# Mutating a minibinder against a bacterial pyrophosphatase

Target, a bacterial pyrophosphatase: MEDWKELQRQAYQNKVDHGFNVTDVSMEFCLLYGEVGEAYQAWSRQKPDLGEELADVAIYLLGLAEILDVDLGQEVRRKMDINRRRRYGVVDGVWQRLEDGSPGEHT

Starting binder: GETIKERLIRRIRELLKELKELGERKEGKDADLAKFGVELFKDAFKIAVKSGSENALIVVIKLLEKFIKDIE

Folding the sequences together gives this model.
Amino acid sequence: MEDWKELQRQAYQNKVDHGFNVTDVSMEFCLLYGEVGEAYQAWSRQKPDLGEELADVAIYLLGLAEILDVDLGQEVRRKMDINRRRRYGVVDGVWQRLEDGSPGEHT
Amino acid sequence: GETIKERLIRRIRELLKELKELGERKEGKDADLAKFGVELFKDAFKIAVKSGSENALIVVIKLLEKFIKDIE
Repeated sequence: MEDWKELQRQAYQNKVDHGFNVTDVSMEFCLLYGEVGEAYQAWSRQKPDLGEELADVAIYLLGLAEILDVDLGQEVRRKMDINRRRRYGVVDGVWQRLEDGSPGEHT
Repeated sequence: GETIKERLIRRIRELLKELKELGERKEGKDADLAKFGVELFKDAFKIAVKSGSENALIVVIKLLEKFIKDIE
């Protein structure tokens, strides 16, 4: 099992090793927007390197998480658990998120 | 006179205008891509401006220039 914490440390270390920015957080967000643009362009033009472009988006996000001292893997697991427990149903003919959490239910 | 930061901001506005015009000229996926880019880089521009970081502004310029070139 790949450790997300290790991946974000590696993404950060690569920036340090190449002398890339690790202090200007706003610059890193702008760079992340750039990688999203590249990924969308790869998909839109059916380029064979879409997987590499998506990986670049993830790598920049992982590096940003390390810069901001966020354990991204932990946050993702927590949010996926929350999302998994949400319920949806038809109320008056309309799909909607129900506010009911299972009482006492834990997984 | 005009500061370095003001020059960088003016350049980004010019590039966003170029990308918008490109979206009006292009068809299909290229038009959709240009329109997507306009909205994406408007948000990056806002971040760079609010940050006060000239390096963030320079990054937005380089990203826009590449994005436009790749569509043309």

All structures and binding outcomes here are computed predictions, not measurements.

## Design 1: V59L

Q: Binder Val59, in helix 3, packs against target Met27, Cys30 and Leu31. How does leucine fare there?

A: It ranks lower than the starting binder, which remains the running best. No reliable binding pose emerges, so perhaps the longer side chain crowds this patch.

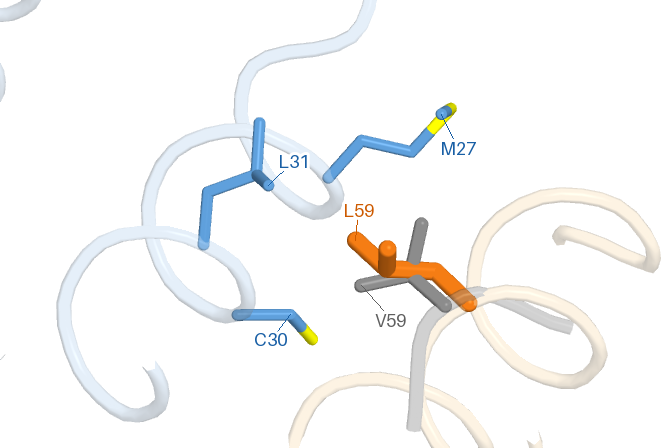
V59L near target Met27, Cys30 and Leu31, with the old side chain gray, the new one orange and target residues blue. Here and below, any dashes link polar atoms that lie close in one sampled model; the discussion ignores those that don't recur across predictions.

## Design 2: F41Y and S51G

Q: In binder helix 2, Phe41 has no consistent target contact and Ser51 grazes target Ser26. What happens with tyrosine and glycine, respectively?

A: The pair is predicted to be advantageous and becomes the running best. Tyr41 brushes target Tyr33, Gly34 and Gly37, Gly51 still grazes Ser26, and binder Ala56 gains packing on target Met27. The helices may settle closer, but neither mutation can be credited alone.

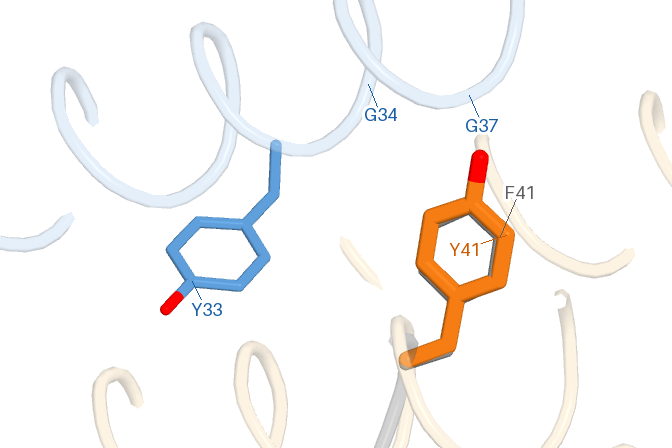
F41Y beside target Tyr33, Gly34 and Gly37.

## Design 3: D43F, S53N and F67T

Q: Binder Asp43 rests on target Tyr33, loop residue Ser53 hydrogen-bonds to target Asp24, and Phe67 covers target Gly37. What does changing all three do?

A: The design ranks far lower and is dropped. With no dependable pose, the cause is unclear, though threonine would cover less of the target helix than phenylalanine.

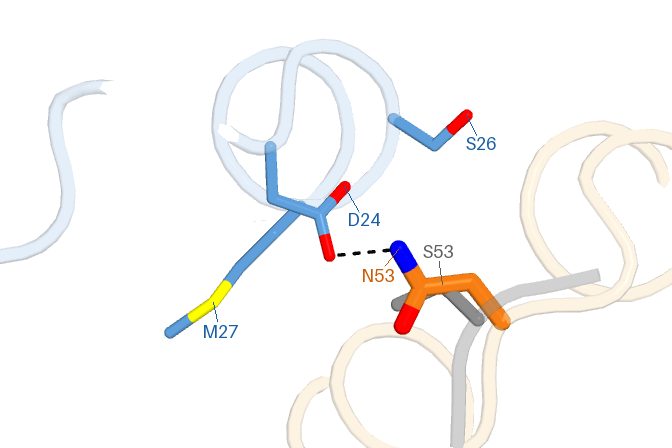
S53N with target Asp24, Ser26 and Met27.

## Design 4: A44V and I71V

Q: Binder Ala44, in helix 2, sits against target Tyr33, while Ile71, in helix 3, just reaches target Arg45. How do two valines compare?

A: They are predicted to be severely damaging, and neither is kept. The pose becomes uncertain. Branching at position 44 may push against the tyrosine ring, although I71V could contribute.

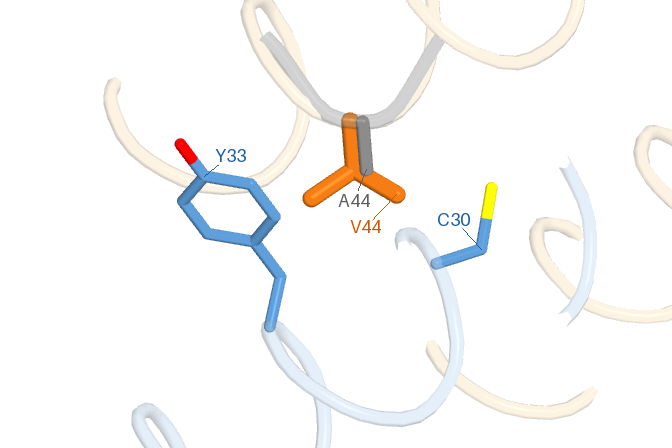
A44V next to target Cys30 and Tyr33.

## Design 5: K29P

Q: Binder Lys29, in helix 2, hydrogen-bonds to the backbone of target Ser44. What does proline do here?

A: It is predicted to be tolerated, ranking about level, so the running best stands. Pro29 only skims Ser44, and binder Leu33 loses its packing on that serine. These peripheral contacts seem dispensable.

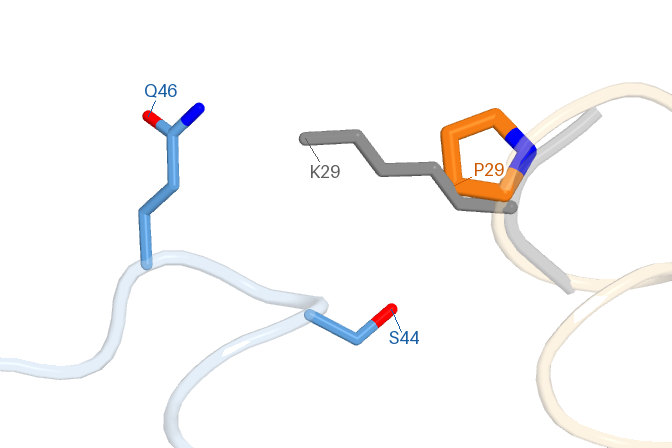
K29P near target Ser44 and Gln46.

## Design 6: L33Q and I47N

Q: Binder Leu33 lies on target Tyr40, Gln41, Ser44 and Arg45; Ile47 lies on target Ser26, Phe29, Cys30 and Tyr33. How do amides fare at these helix 2 positions?

A: The design underperforms in silico and is set aside. Gln33 hydrogen-bonds to target Ser44 and Arg45, while Asn47 has only a hydrogen bond to target Tyr33. Losing isoleucine's broad nonpolar packing plausibly outweighs the new bonds.

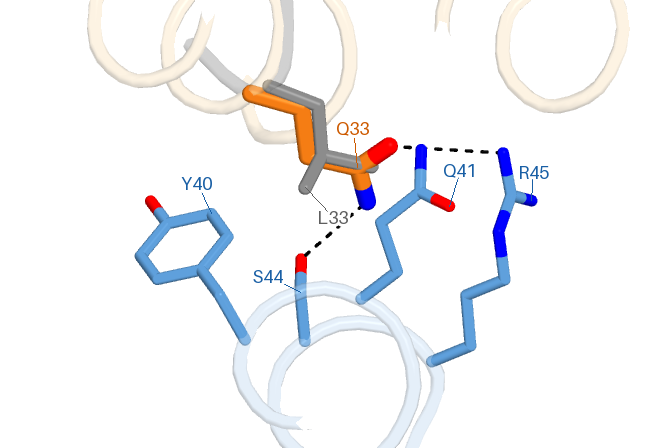
L33Q among target Tyr40, Gln41, Ser44 and Arg45.

## Design 7: S53N

Q: Binder Ser53 hydrogen-bonds to target Asp24. What does asparagine do on its own?

A: It ranks lower and is not kept. The hydrogen bond survives, so the contacts do not explain the decline. Design 3 fell further, suggesting that its other mutations added harm.

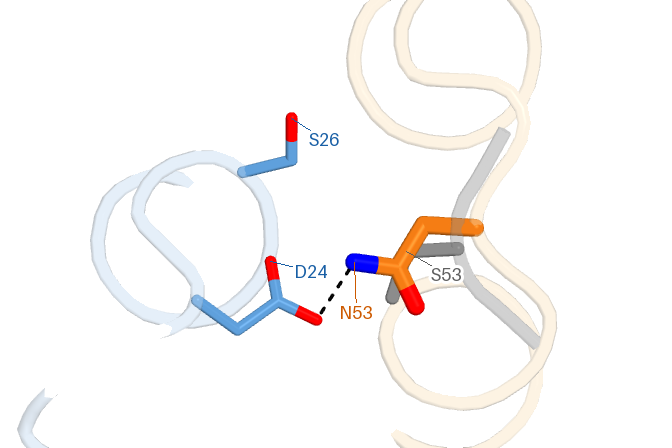
S53N beside target Asp24 and Ser26.

## Design 8: G51T and V60L

Q: Binder Gly51 grazes target Ser26, and Val60, in helix 3, packs on target Cys30. What follows when both grow?

A: The running best stays, as this design ranks far lower. No convincing pose is found. Either larger side chain might hold the helices apart.

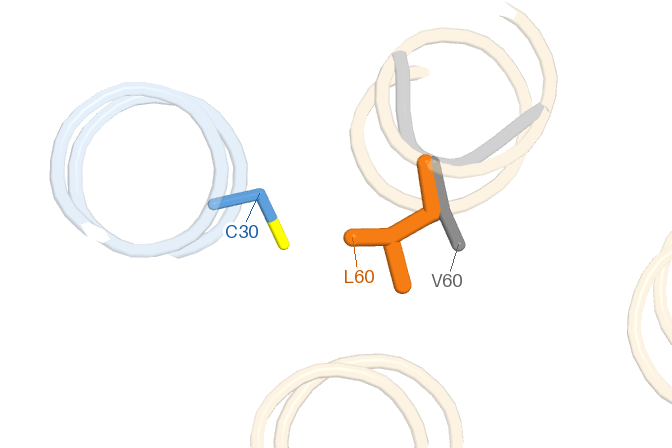
V60L facing target Cys30.

## Design 9: A44E

Q: Binder Ala44 touches target Tyr33. How does glutamate fare in its place?

A: It is predicted to be severely damaging and is discarded. The complex has no reliable pose. Together with the valine result, this suggests too little room beside Tyr33, and burying a charge would add to the cost.

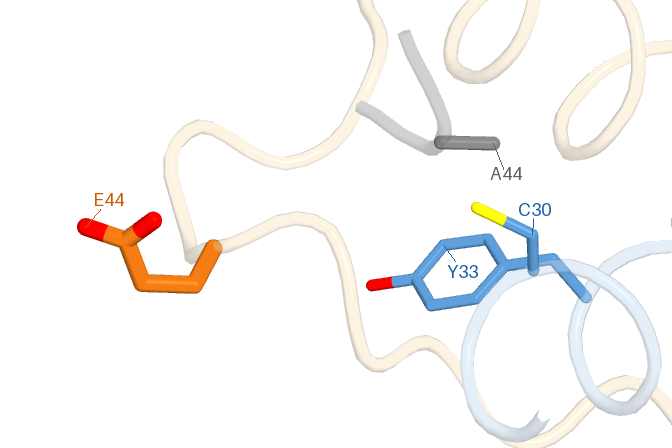
A44E laid onto the earlier design's pose, with target Cys30 and Tyr33.

## Design 10: D43T and D70Q

Q: Binder Asp43 packs on target Tyr33. Asp70, in helix 3, has a backbone hydrogen bond with target Arg45 and sits near the like-charged Glu38. What does neutralizing both aspartates do?

A: The pair underperforms in silico and is dropped. Thr43 still packs on Tyr33, while Gln70 packs against and hydrogen-bonds to target Gln41. Losing the Arg45 bond may cost more than easing the repulsion gains.

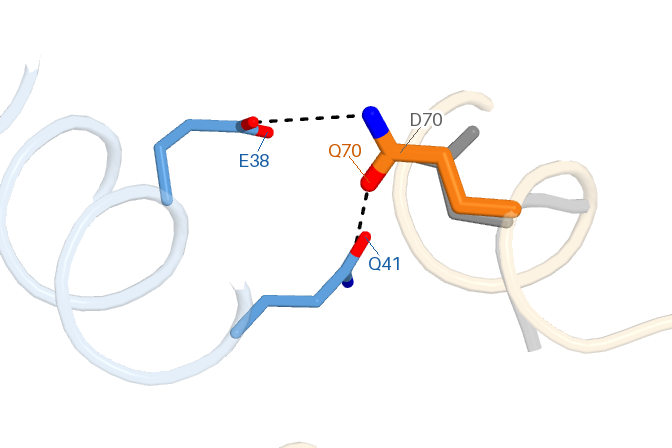
D70Q near target Glu38 and Gln41.

## Design 11: L33E

Q: Binder Leu33 covers target Tyr40, Gln41, Ser44 and Arg45. How does an acid compare?

A: Glutamate outperforms leucine in silico, giving a new running best. It keeps most of the packing, hydrogen-bonds to target Gln41 and Ser44, and forms a salt bridge with Arg45. Binder Phe67 gains packing on Gln41, though binder Lys66 loses its salt bridge to target Glu38. This polar patch probably rewards a complementary charge, which glutamine lacked in design 6.

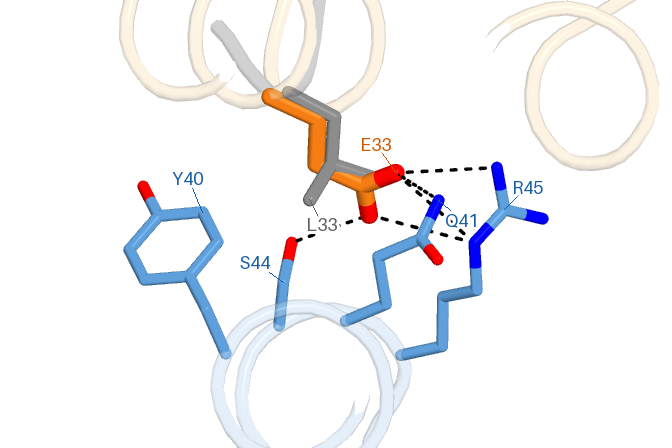
L33E among target Tyr40, Gln41, Ser44 and Arg45.

## Design 12: A56G, L63Y and E72Q

Q: In binder helix 3, Ala56 packs on target Ser26 and Met27, and Leu63 on target Gly34. Terminal Glu72 has no lasting contact. How do these three mutations fare together?

A: They rank higher, and all enter the running best. Tyr63 spreads across target Leu31, Gly34, Glu35 and Glu38 and hydrogen-bonds to Glu35. Gly56 brushes target Met27 and Cys30, binder Asn55 packs on Met27, and binder Lys66 regains its Glu38 salt bridge. A ring suits the flat surface over a glycine, making Tyr63 a likely but unproven contributor.

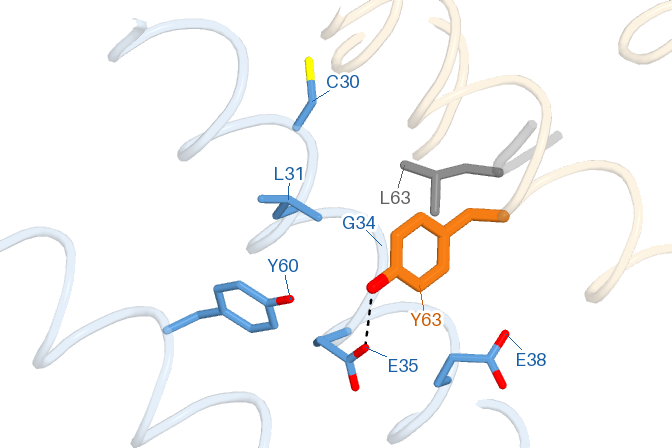
L63Y with target Cys30, Leu31, Gly34, Glu35, Glu38 and Tyr60.

## Design 13: K29V and G37K

Q: Binder Lys29 now skims target Ser44 and Gln46, while binder Gly37, in helix 2, has no consistent contact. What do valine and lysine bring?

A: The design ranks far lower and is dropped. Val29 packs on Ser44. Lys37 contacts target Gly37, hydrogen-bonds to Gln41 and forms a salt bridge with Glu38. However, binder Glu33 loses its Gln41 hydrogen bond, Tyr41 its packing on target Gly34, and Tyr63 its packing on target Glu35. The lysine may displace better interactions.

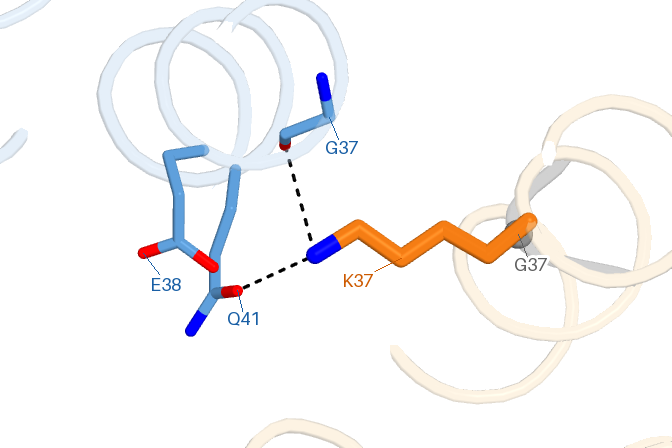
G37K near target Gly37, Glu38 and Gln41.

## Design 14: G37K

Q: Binder Gly37 has no steady target partner. What does lysine do there with Lys29 retained?

A: It is predicted to be damaging and is not kept. Lys37 again reaches target Glu38 and Gln41, while binder Glu33 and Tyr41 lose the same contacts and binder Ile47 leaves target Cys30. Glycine probably allows a closer approach. The milder decline suggests K29V added to the harm in design 13.

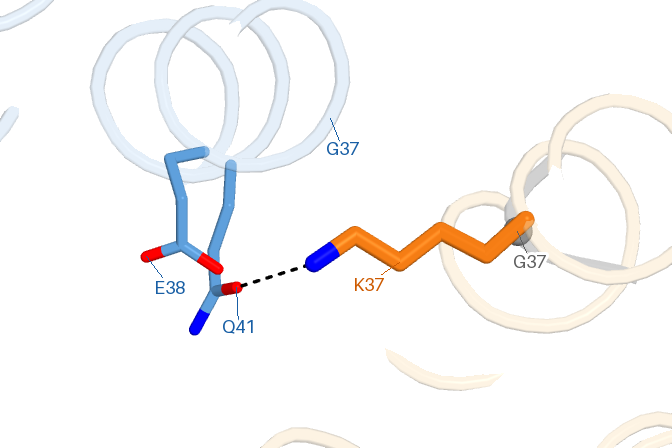
G37K with target Gly37, Glu38 and Gln41.

## Design 15: K29R, L40A and G51S

Q: In binder helix 2, Lys29 skims target Ser44 and Gln46, Leu40 packs on target Tyr33, and Gly51 grazes target Ser26. What is the combined effect?

A: The trio underperforms badly in silico, leaving the running best unchanged. Ser51 hydrogen-bonds to Ser26, but Ala40 hardly reaches Tyr33, Arg29 sits near the like-charged target Arg45, and binder Asp70 loses its salt bridge to target Lys47. Lost packing and repulsion may both matter.

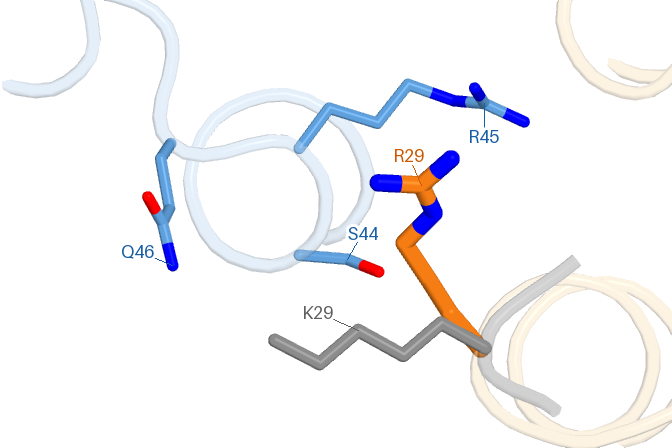
K29R near target Ser44, Arg45 and Gln46.

## Design 16: K29T and I47H

Q: Binder Lys29 lightly touches target Ser44 and Gln46, and Ile47 spans target Ser26, Phe29, Cys30 and Tyr33. How do threonine and histidine compare?

A: They rank lower and are set aside. Thr29 still skims Ser44, but His47 packs only on Tyr33. As with asparagine, a polar residue seems to fill this largely nonpolar patch poorly, although neither was tested alone.

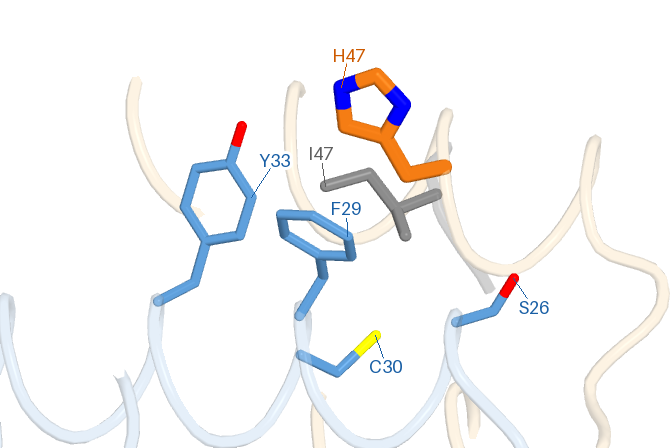
I47H with target Ser26, Phe29, Cys30 and Tyr33.

## Design 17: E24K and Y63I

Q: Binder Glu24, in helix 1, has no regular target contact. Tyr63 covers target Leu31, Gly34, Glu35 and Glu38, hydrogen-bonding to Glu35. What happens with lysine and isoleucine?

A: The pair is predicted to be damaging and is dropped. Lys24 makes no steady contact, and Ile63 packs only on Gly34. Losing the ring and its hydroxyl is the likelier cause.

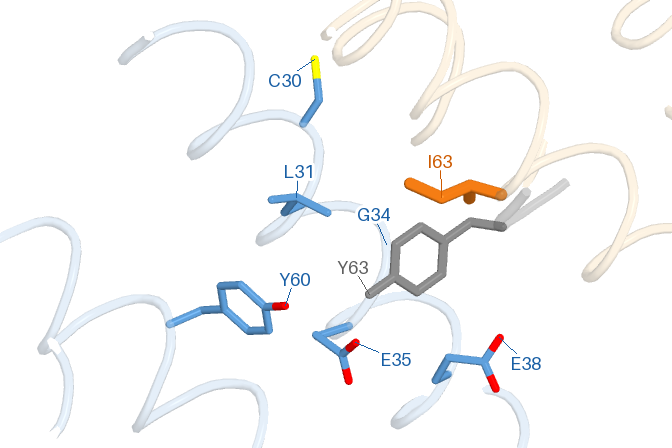
Y63I with target Cys30, Leu31, Gly34, Glu35, Glu38 and Tyr60.

## What this target wants

Design 12 is the overall best, carrying L33E, F41Y, S51G, A56G, L63Y and E72Q. It ranks far higher than the start, with a confidently predicted interface.

Final binder: GETIKERLIRRIRELLKELKELGERKEGKDADEAKFGVELYKDAFKIAVKGGSENGLIVVIKYLEKFIKDIQ

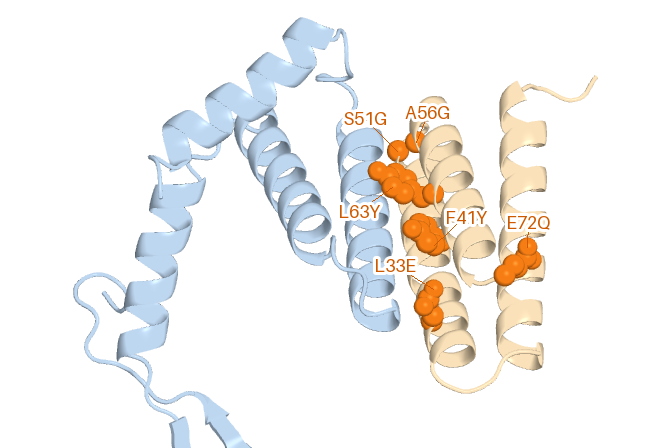
The final complex, with the target pale blue, the binder pale orange and side chains that differ from the start as orange spheres.

The predictions favor binder helices 2 and 3 lying close against the target's helical surface. Nonpolar Leu40, Ala44, Ile47, Val59 and Val60 cover the region around target Cys30 and Tyr33. Aromatic Tyr41, Tyr63 and Phe67 lie over target Gly34 and Gly37, with Tyr63 hydrogen-bonding to Glu35.

At the edges, they favor complementary polar groups: binder Asp30 and Glu33 for target Arg45, Lys66 for target Glu38, Asp70 for target Lys47, and Ser53 for target Asp24.

They disfavor enlarging binder Gly37, Ala44, Ser53 or Val59. Evidence from combined mutations also argues against bulk at positions 51 and 60, polar residues at 47, and smaller side chains at 40 and 63. A new hydrogen bond or salt bridge appears not to pay when it costs close packing.